# Shaping a minibinder against CutA

A tryptophan on a β-strand is the landmark of this site on the divalent-cation tolerance protein CutA, and two helices of a 94-residue minibinder close around it. Every structure and outcome here comes from computation, with nothing measured at the bench.

Target sequence: MSITVYTTAPDEKSAETLAKEIVVAKLGSCCNFWPVRTIYSWEGELRDDTEHIILIKTSKKKFDDLEKYIVKNHPYSMPAIVSFPWDDSHKPFKDWVNNND

Starting binder: GLSPRQRRLARDMLKIAEKILRGLEDEEAKRELRAVVEEARRVFEEAGDPRAVLKAMEKVRDVLKKHFDKLSASSAFGKMMFELRLVKFAHSLQ

A model of the two together, with the target as the first chain:
């Protein structure tokens, strides 16, 4: 089963490094990453940060190893790691993602 | 000297750490965190050396990591905000 895993990184250099390592380790078939603004409230103050989103296309069987890798190598002690299973997908792309071992 | 961006990042890191310190109830953790935060503030205010500031902020991170289980949920999130700024600060030296 194919999944997309969402995580973040503090800047482009961090996102690029993590994305390359994930692909090289075959924990994900490809990664997209792009800059975003993150708006949140903390201790009564509205804050506005810049981060990068990373989307990792991979198979469900790889999730546990991918999660362990991100937790070990992520600059945050509490990184966002959220998986989304694919419902419908273009079969050649799904086959490529699932067979990239 | 610190660039304007480096100064803003460091100032924010100190503010976050000081808010975590105020909310920390464990006396040993509070004492250890206070010591590294006070040193980091001194280094930030006295020196224009961004590498010294980086080293001082890394000590703050290490104490927060050591006592992570004593942090409230809000302070654990604050630690993540601290780490975001620390990475950006470290990369500004490259």
């Amino acid at each position: 089963m194919s999944i997309t895993v969402y995580t973040t990184a503090p800047d482009e250099k961090s996102a690029e490094t993590l994305a390359k390592e994930i692909v090289v380790a075959k924990l994900g078939s490809c990664c997209n990453f792009w800059p975003v603004r993150t708006i949140y409230s903390w201790e009564g103050e509205l804050r506005d940060d810049t981060e990068h989103i990373i989307l990792i296309k991979t198979s469900k069987k790889k999730f546990d190893d991918l999660e362990k890798y991100i937790v070990k190598n992520h600059p945050y002690s509490m990184p966002a790691i959220v998986s989304f299973p694919w419902d419908d997908s273009h079969k050649p792309f799904k086959d490529w993602v699932n067979n990239n071992d | 000297g610190l660039s304007p961006r480096q100064r803003r990042l460091a100032r924010d890191m100190l503010k976050i750490a000081e808010k975590i310190l105020r909310g920390l109830e464990d006396e040993e953790a509070k004492r250890e965190l206070r010591a590294v935060v006070e040193e980091a503030r001194r280094v930030f205010e006295e020196a224009g050396d961004p590498r010294a500031v980086l080293k001082a902020m890394e000590k703050v991170r290490d104490v927060l990591k050591k006592h992570f289980d004593k942090l409230s949920a809000s302070s654990a999130f604050g630690k993540m905000m601290f780490e975001l700024r620390l990475v950006k600060f470290a990369h500004s030296l490259q």

That tryptophan is target W42, flanked by I16 and K19 from binder helix 1 and by S74, F77 and M81 from helix 4. Helix 4 continues past the target loop carrying P75, Y76 and S77, toward target P10 and K13. Each mutant is built on the current lead, initially the starting binder, and compared with it.

## 1. S74→R, F77→Q and G78→W

Together, S74→R, F77→Q and G78→W are predicted to impair binding. In the lead, binder S74 hydrogen-bonds to target W42 and E43, F77 lies against target Y40 and W42, and G78 grazes W42. The mutant cannot be placed reliably. Lost packing and crowding around the tryptophan are both plausible, but no single mutation can be blamed.

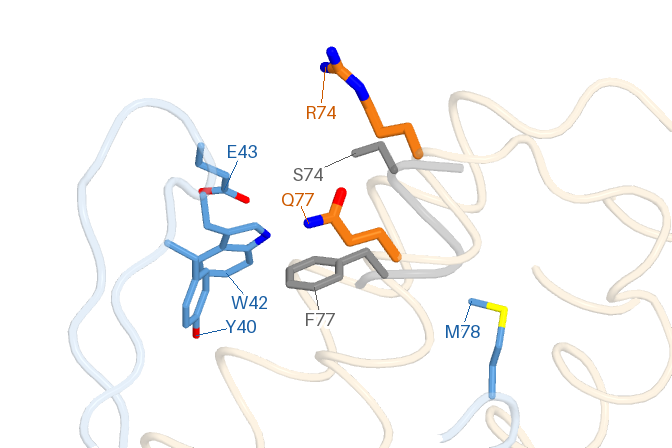
S74→R and F77→Q near target Y40, W42 and E43, with old side chains gray, new ones orange and target residues blue. In every panel, a dashed line is a polar contact in that particular model; some don't hold up in repeat predictions, and the text doesn't count them.

## 2. R85→K

R85→K leaves the ranking essentially unchanged, so the lead stays. On helix 4, lysine inherits the arginine's mixed surroundings: a salt bridge to target D49 and the like charge of target R47 nearby. Binder F77 and M80 gain packing with target M78, while M81 loses target W42 and R47.

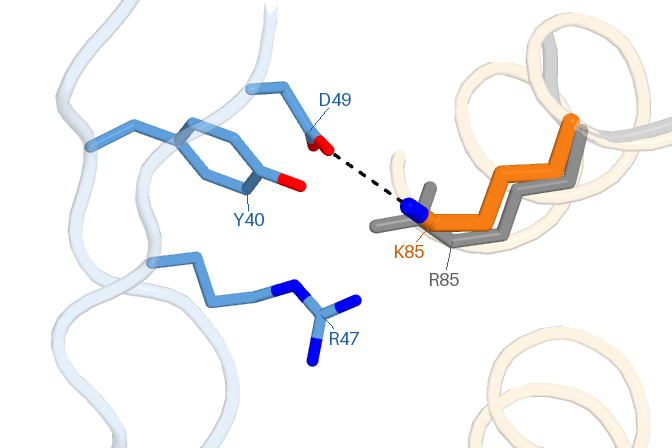
R85→K beside target Y40, R47 and D49.

## 3. M81→V

M81→V ranks level with the current lead and is not kept. Methionine spans target Y40, W42 and R47, whereas the shorter valine reaches only Y40. Binder I16 picks up contact with R47, which may compensate.

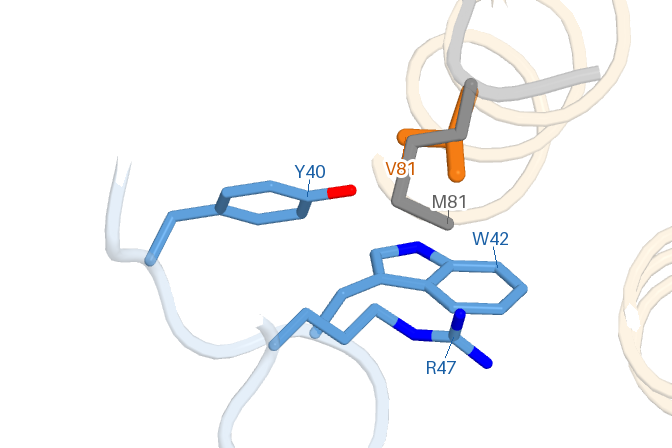
M81→V facing target Y40, W42 and R47.

## 4. R85→H

With R85→H, predicted binding holds steady, and arginine stays. Histidine only brushes target D49, giving up the salt bridge but also the like-charge approach to target R47, so the two effects may cancel. Binder K19 gains a hydrogen bond to the target E43 backbone, and M81 loses contact with R47.

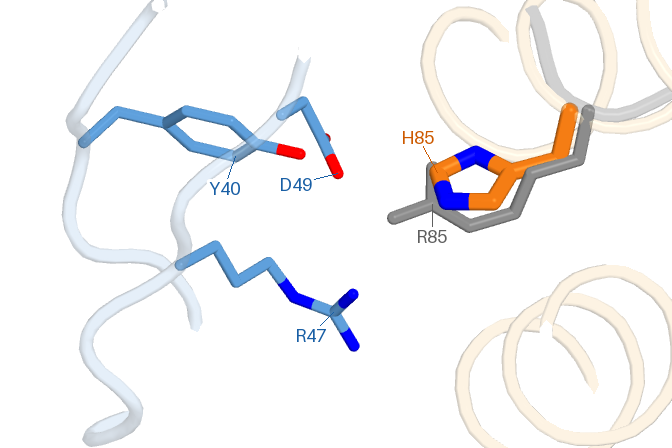
R85→H beside target Y40, R47 and D49.

## 5. V87→N

The V87→N mutant ranks lower. Valine, late in helix 4, rests on target P10 and P75, and with asparagine no dependable binding geometry emerges. Proline rings offer a largely nonpolar surface, which probably suits a polar amide poorly.

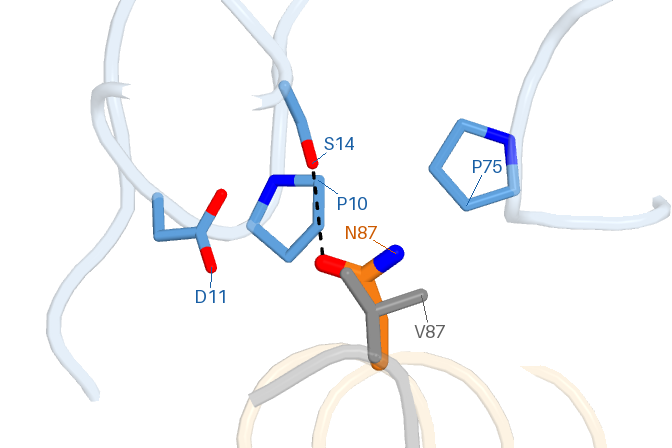
V87→N near target P10 and P75.

## 6. K19→V

K19→V makes no real difference to the ranking and is set aside. Valine preserves helix 1's packing against target W42 and E43 but loses the salt bridge to target E45, while binder F77 gains contact with target M78. That charge pair appears dispensable.

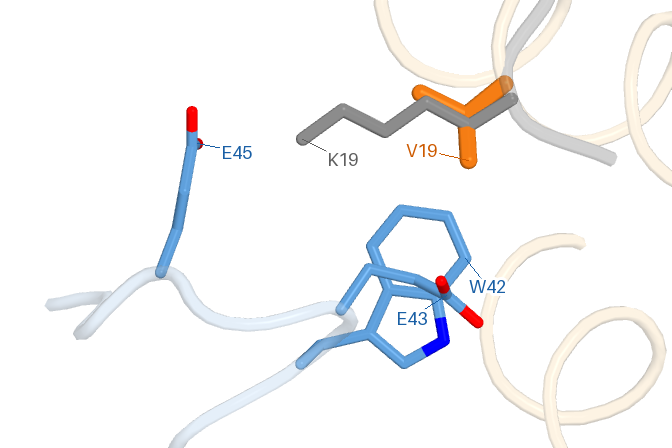
K19→V beside target W42, E43 and E45.

## 7. R85→W

R85→W is predicted to impair binding. Arginine pairs with target D49, while the tryptophan mutant has no convincing docked arrangement. Since histidine gives up the same salt bridge without penalty, the bulk of the indole is the likelier problem.

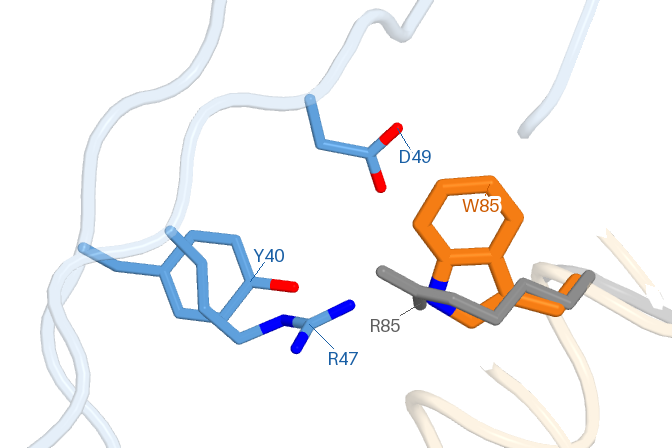
R85→W near target Y40, R47 and D49.

## 8. M80→R

M80→R is predicted to improve binding, and this mutant becomes the current lead. Like methionine, arginine lies along target Y76, but it adds a hydrogen bond to the backbone of target M78. Its long stem seems to preserve the packing while its tip supplies a donor that methionine lacks. Binder F77 also gains contact with target M78, and H91 with target S14.

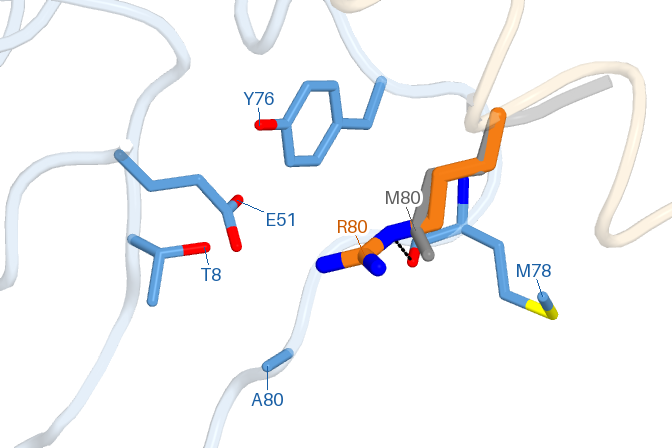
M80→R among target T8, E51, Y76 and M78.

## 9. H91→R

H91→R ranks about the same, so histidine remains. Near the end of helix 4, it hydrogen-bonds to target D11 and touches target K13 and S14. Arginine forms a salt bridge with D11, keeps K13 and hydrogen-bonds to S14. Binder Q94 loses its hydrogen bond to K13, perhaps offsetting those gains.

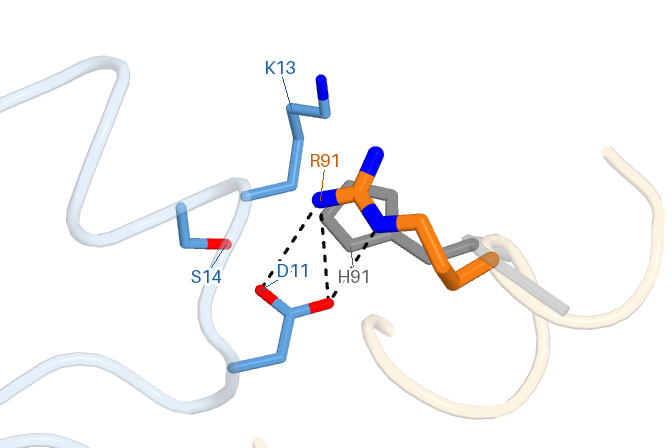
H91→R beside target D11, K13 and S14.

## 10. H91→Y

H91→Y ranks lower than the current lead. Histidine fits against target D11, K13 and S14, but the tyrosine complex is too uncertain to read contacts from. As flexible arginine is tolerated, this polar patch may object to a larger rigid ring.

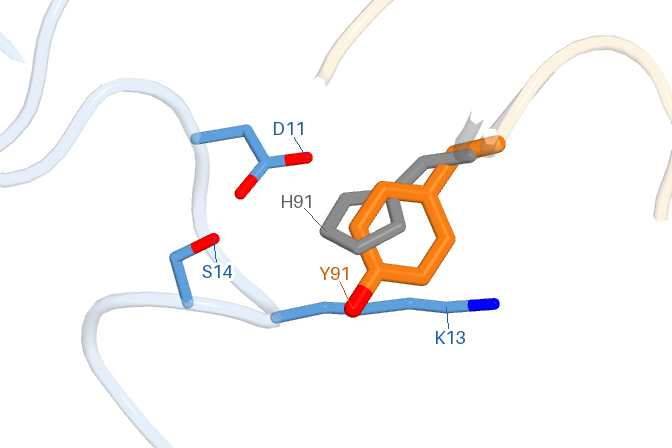
H91→Y beside target D11, K13 and S14.

## 11. I16→V, K19→M and L84→Y

The combination of I16→V, K19→M and L84→Y is neutral in the ranking and is not carried forward. On helix 1, both new residues still touch target W42, and M19 contacts target E43 while losing the salt bridge to E45.

Binder L84 sits against target D49, E51 and Y76 in the current lead. Tyrosine trades E51 for target P10 and T50 and hydrogen-bonds to the T50 backbone. These rearrangements bring no net predicted gain, though individual effects could be masking each other.

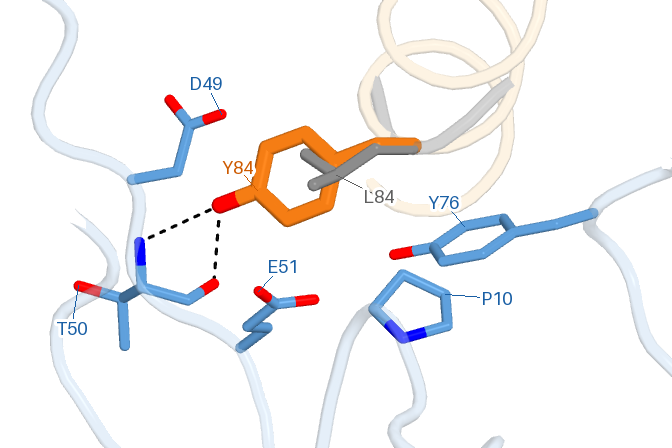
L84→Y among target P10, D49, T50, E51 and Y76.

## 12. R80→Y

Predicted binding is impaired by R80→Y. Arginine combines packing on target Y76 with a hydrogen bond to the target M78 backbone, and the mutant finds no trustworthy placement. A stiff ring probably cannot follow the path open to flexible methionine or arginine.

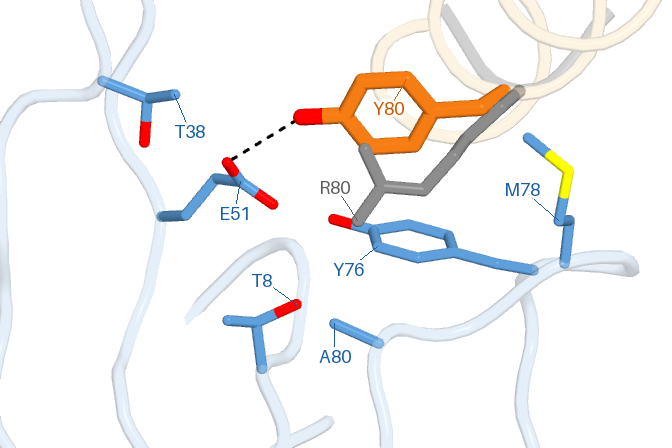
R80→Y among target T8, E51, Y76 and M78.

## 13. L9→Y, L84→R and V87→Y

The mutant carrying L9→Y, L84→R and V87→Y ranks lower. Position 9, on helix 1, makes no consistent target contact either way. Compared with leucine, R84 adds salt bridges to target D49 and E51 and a hydrogen bond to target Y76. Binder Y87 keeps the valine's proline contacts and extends to target D11 and S14.

Further along, however, binder H91 loses D11 and S14, and Q94 loses target K13. The tyrosine may be displacing its neighbors, but its effect is not isolated here.

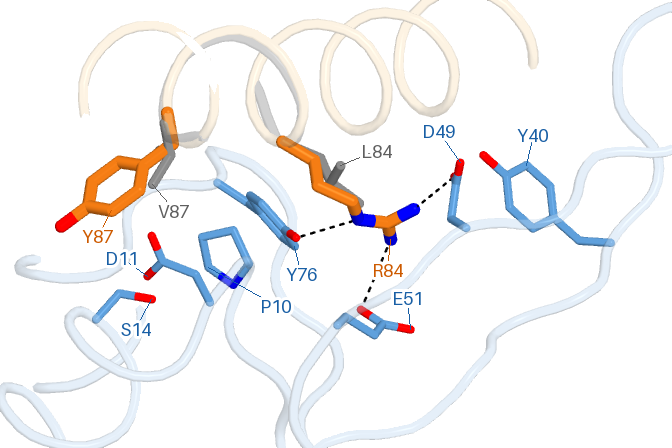
L84→R and V87→Y near target P10, D11, S14, D49, E51 and Y76.

## 14. L84→N

L84→N ranks higher and gives the new current lead. Leucine holds a nonpolar side chain against acidic target D49 and E51. Asparagine keeps the contact with target Y76 and hydrogen-bonds both to that tyrosine and to the target T50 backbone. A compact amide seems a better match for this polar spot.

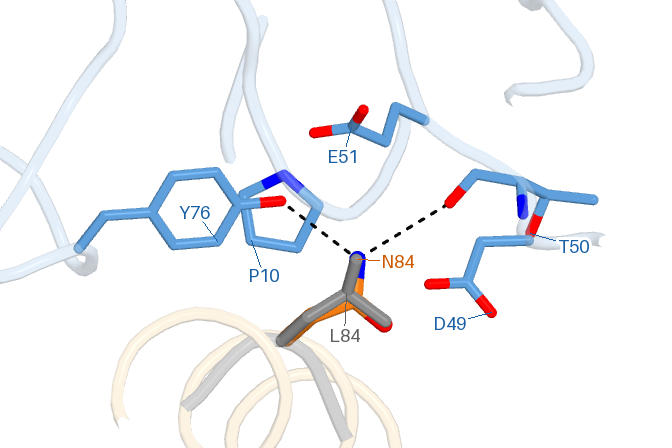
L84→N among target D49, T50, E51 and Y76.

## 15. A76→T

A76→T has no appreciable effect on predicted binding and is dropped. Either side chain on helix 4 only skims target M78. Binder N84 loses its hydrogen bond to the target T50 backbone, suggesting that this bond is not essential to the asparagine's advantage.

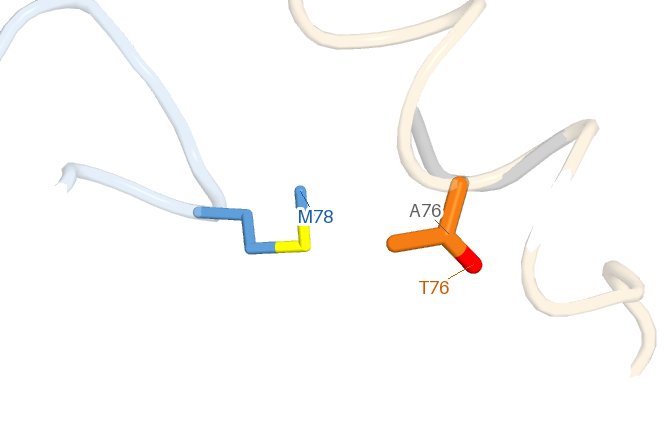
A76→T near target M78.

## 16. P50→A

After P50→A, the ranking is much the same and the lead is unchanged. This position lies on binder helix 3, where neither proline nor alanine makes lasting contact with the target.

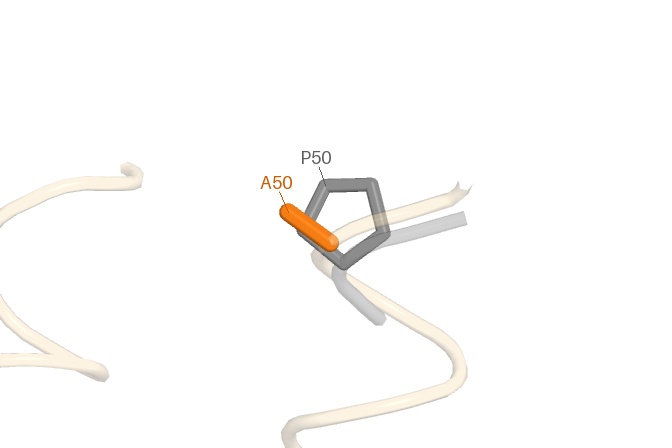
P50→A, with no target residue close enough to draw.

## 17. M81→L, E83→Q and N84→R

M81→L, E83→Q and N84→R together rank alongside the current lead, which stays. Binder L81 retains target Y40 and W42 but loses R47. Q83 preserves the glutamate's hydrogen bonds to target S77 and adds one to the target P75 backbone. R84 keeps the bond to target Y76, exchanging the T50 bond for salt bridges with target D49 and E51.

Meanwhile, the salt bridges from binder D12 to target R47 and from binder R80 to target E51 disappear. R80 and R84 may be competing for the same carboxylate.

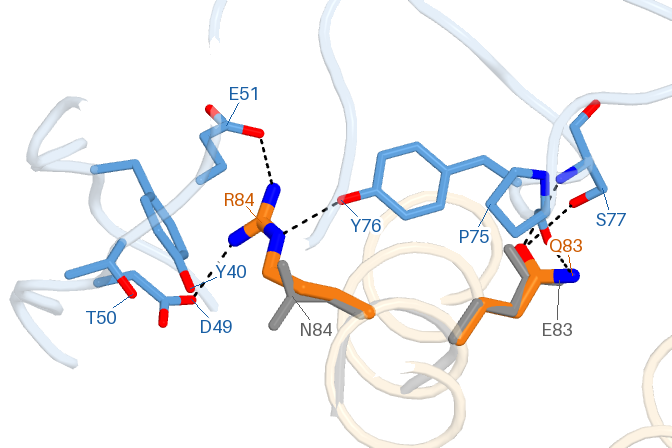
N84→R and E83→Q near target D49, E51, P75, Y76 and S77.

## 18. P50→A, F77→M and K79→L

Combining P50→A, F77→M and K79→L is predicted to improve binding, and all three enter the current lead. Binder M77 covers target Y40, W42 and M78, as phenylalanine does, while L79 replaces a hydrogen bond to target S77 with packing. Binder N84 gains contact with target P10, and R80 loses its packing against M78.

P50→A is neutral alone, which points toward the helix 4 mutations. They may offer a more comfortable nonpolar fit, but their contributions cannot be separated.

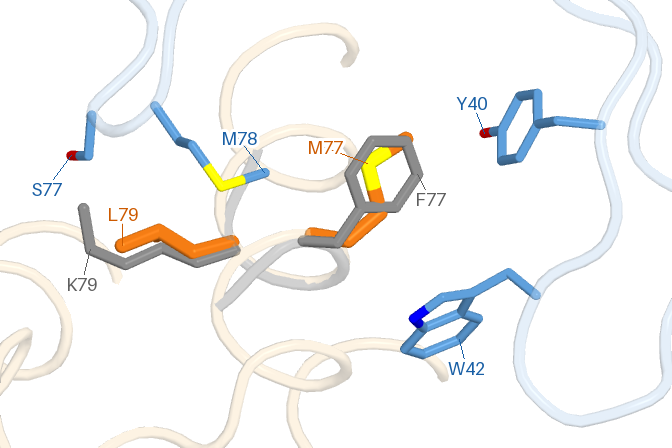
F77→M and K79→L near target Y40, W42, S77 and M78.

## 19. N84→V

N84→V ranks far lower, and asparagine is retained. Both residues touch target P10 and Y76, but valine cannot hydrogen-bond to the tyrosine, and binder E83 loses contact with target P75. Leucine also lacks that hydrogen bond, so the contacts may not explain the whole drop. Valine's β-branching, awkward in a helix, could contribute.

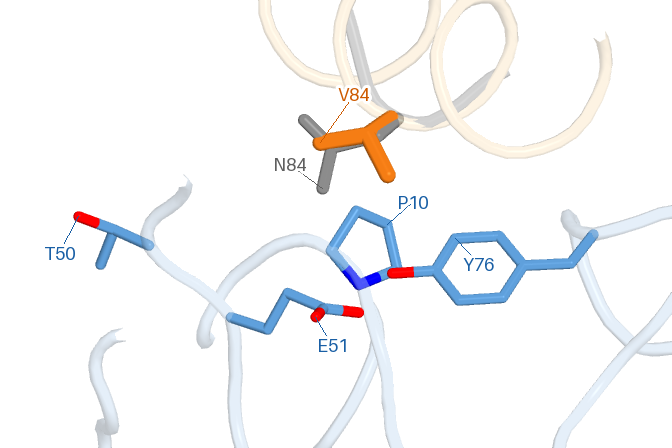
N84→V among target P10, T50, E51 and Y76.

## The resulting binder

The best design is mutant 18, which ranks far higher than the start and carries P50→A, F77→M, K79→L, M80→R and L84→N.

Final sequence: GLSPRQRRLARDMLKIAEKILRGLEDEEAKRELRAVVEEARRVFEEAGDARAVLKAMEKVRDVLKKHFDKLSASSAMGLRMFENRLVKFAHSLQ

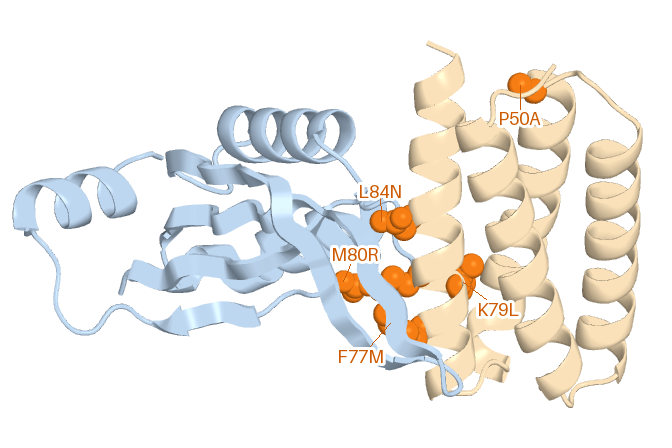
The final complex, with the target pale blue, the binder pale orange and side chains that differ from the start as orange spheres.

## What CutA wants from a binder

The predictions favor a helix that combines packing with well-placed polar groups around target Y76. Binder position 80 is best served by a long, flexible donor: in the final model, arginine lies on Y76, pairs with target E51 and hydrogen-bonds to target T8 and the M78 backbone. Position 84 favors a small amide that bonds to Y76, while binder E83 holds target S77.

On either side, the favored contacts are largely nonpolar. Binder I16, M77 and M81 cover the patch formed by target Y40 and W42, L79 rests on target S77, and V87 meets target P10 and P75. Binder positions 19 and 81 tolerate smaller side chains, and 85 and 91 accept either arginine or histidine.

The predictions disfavor tyrosine at binder position 80 or 91, tryptophan at 85, asparagine at 87 and, most strongly, valine at 84. Extra salt bridges bring no predicted gain in the mutants where neighboring contacts are lost along with them.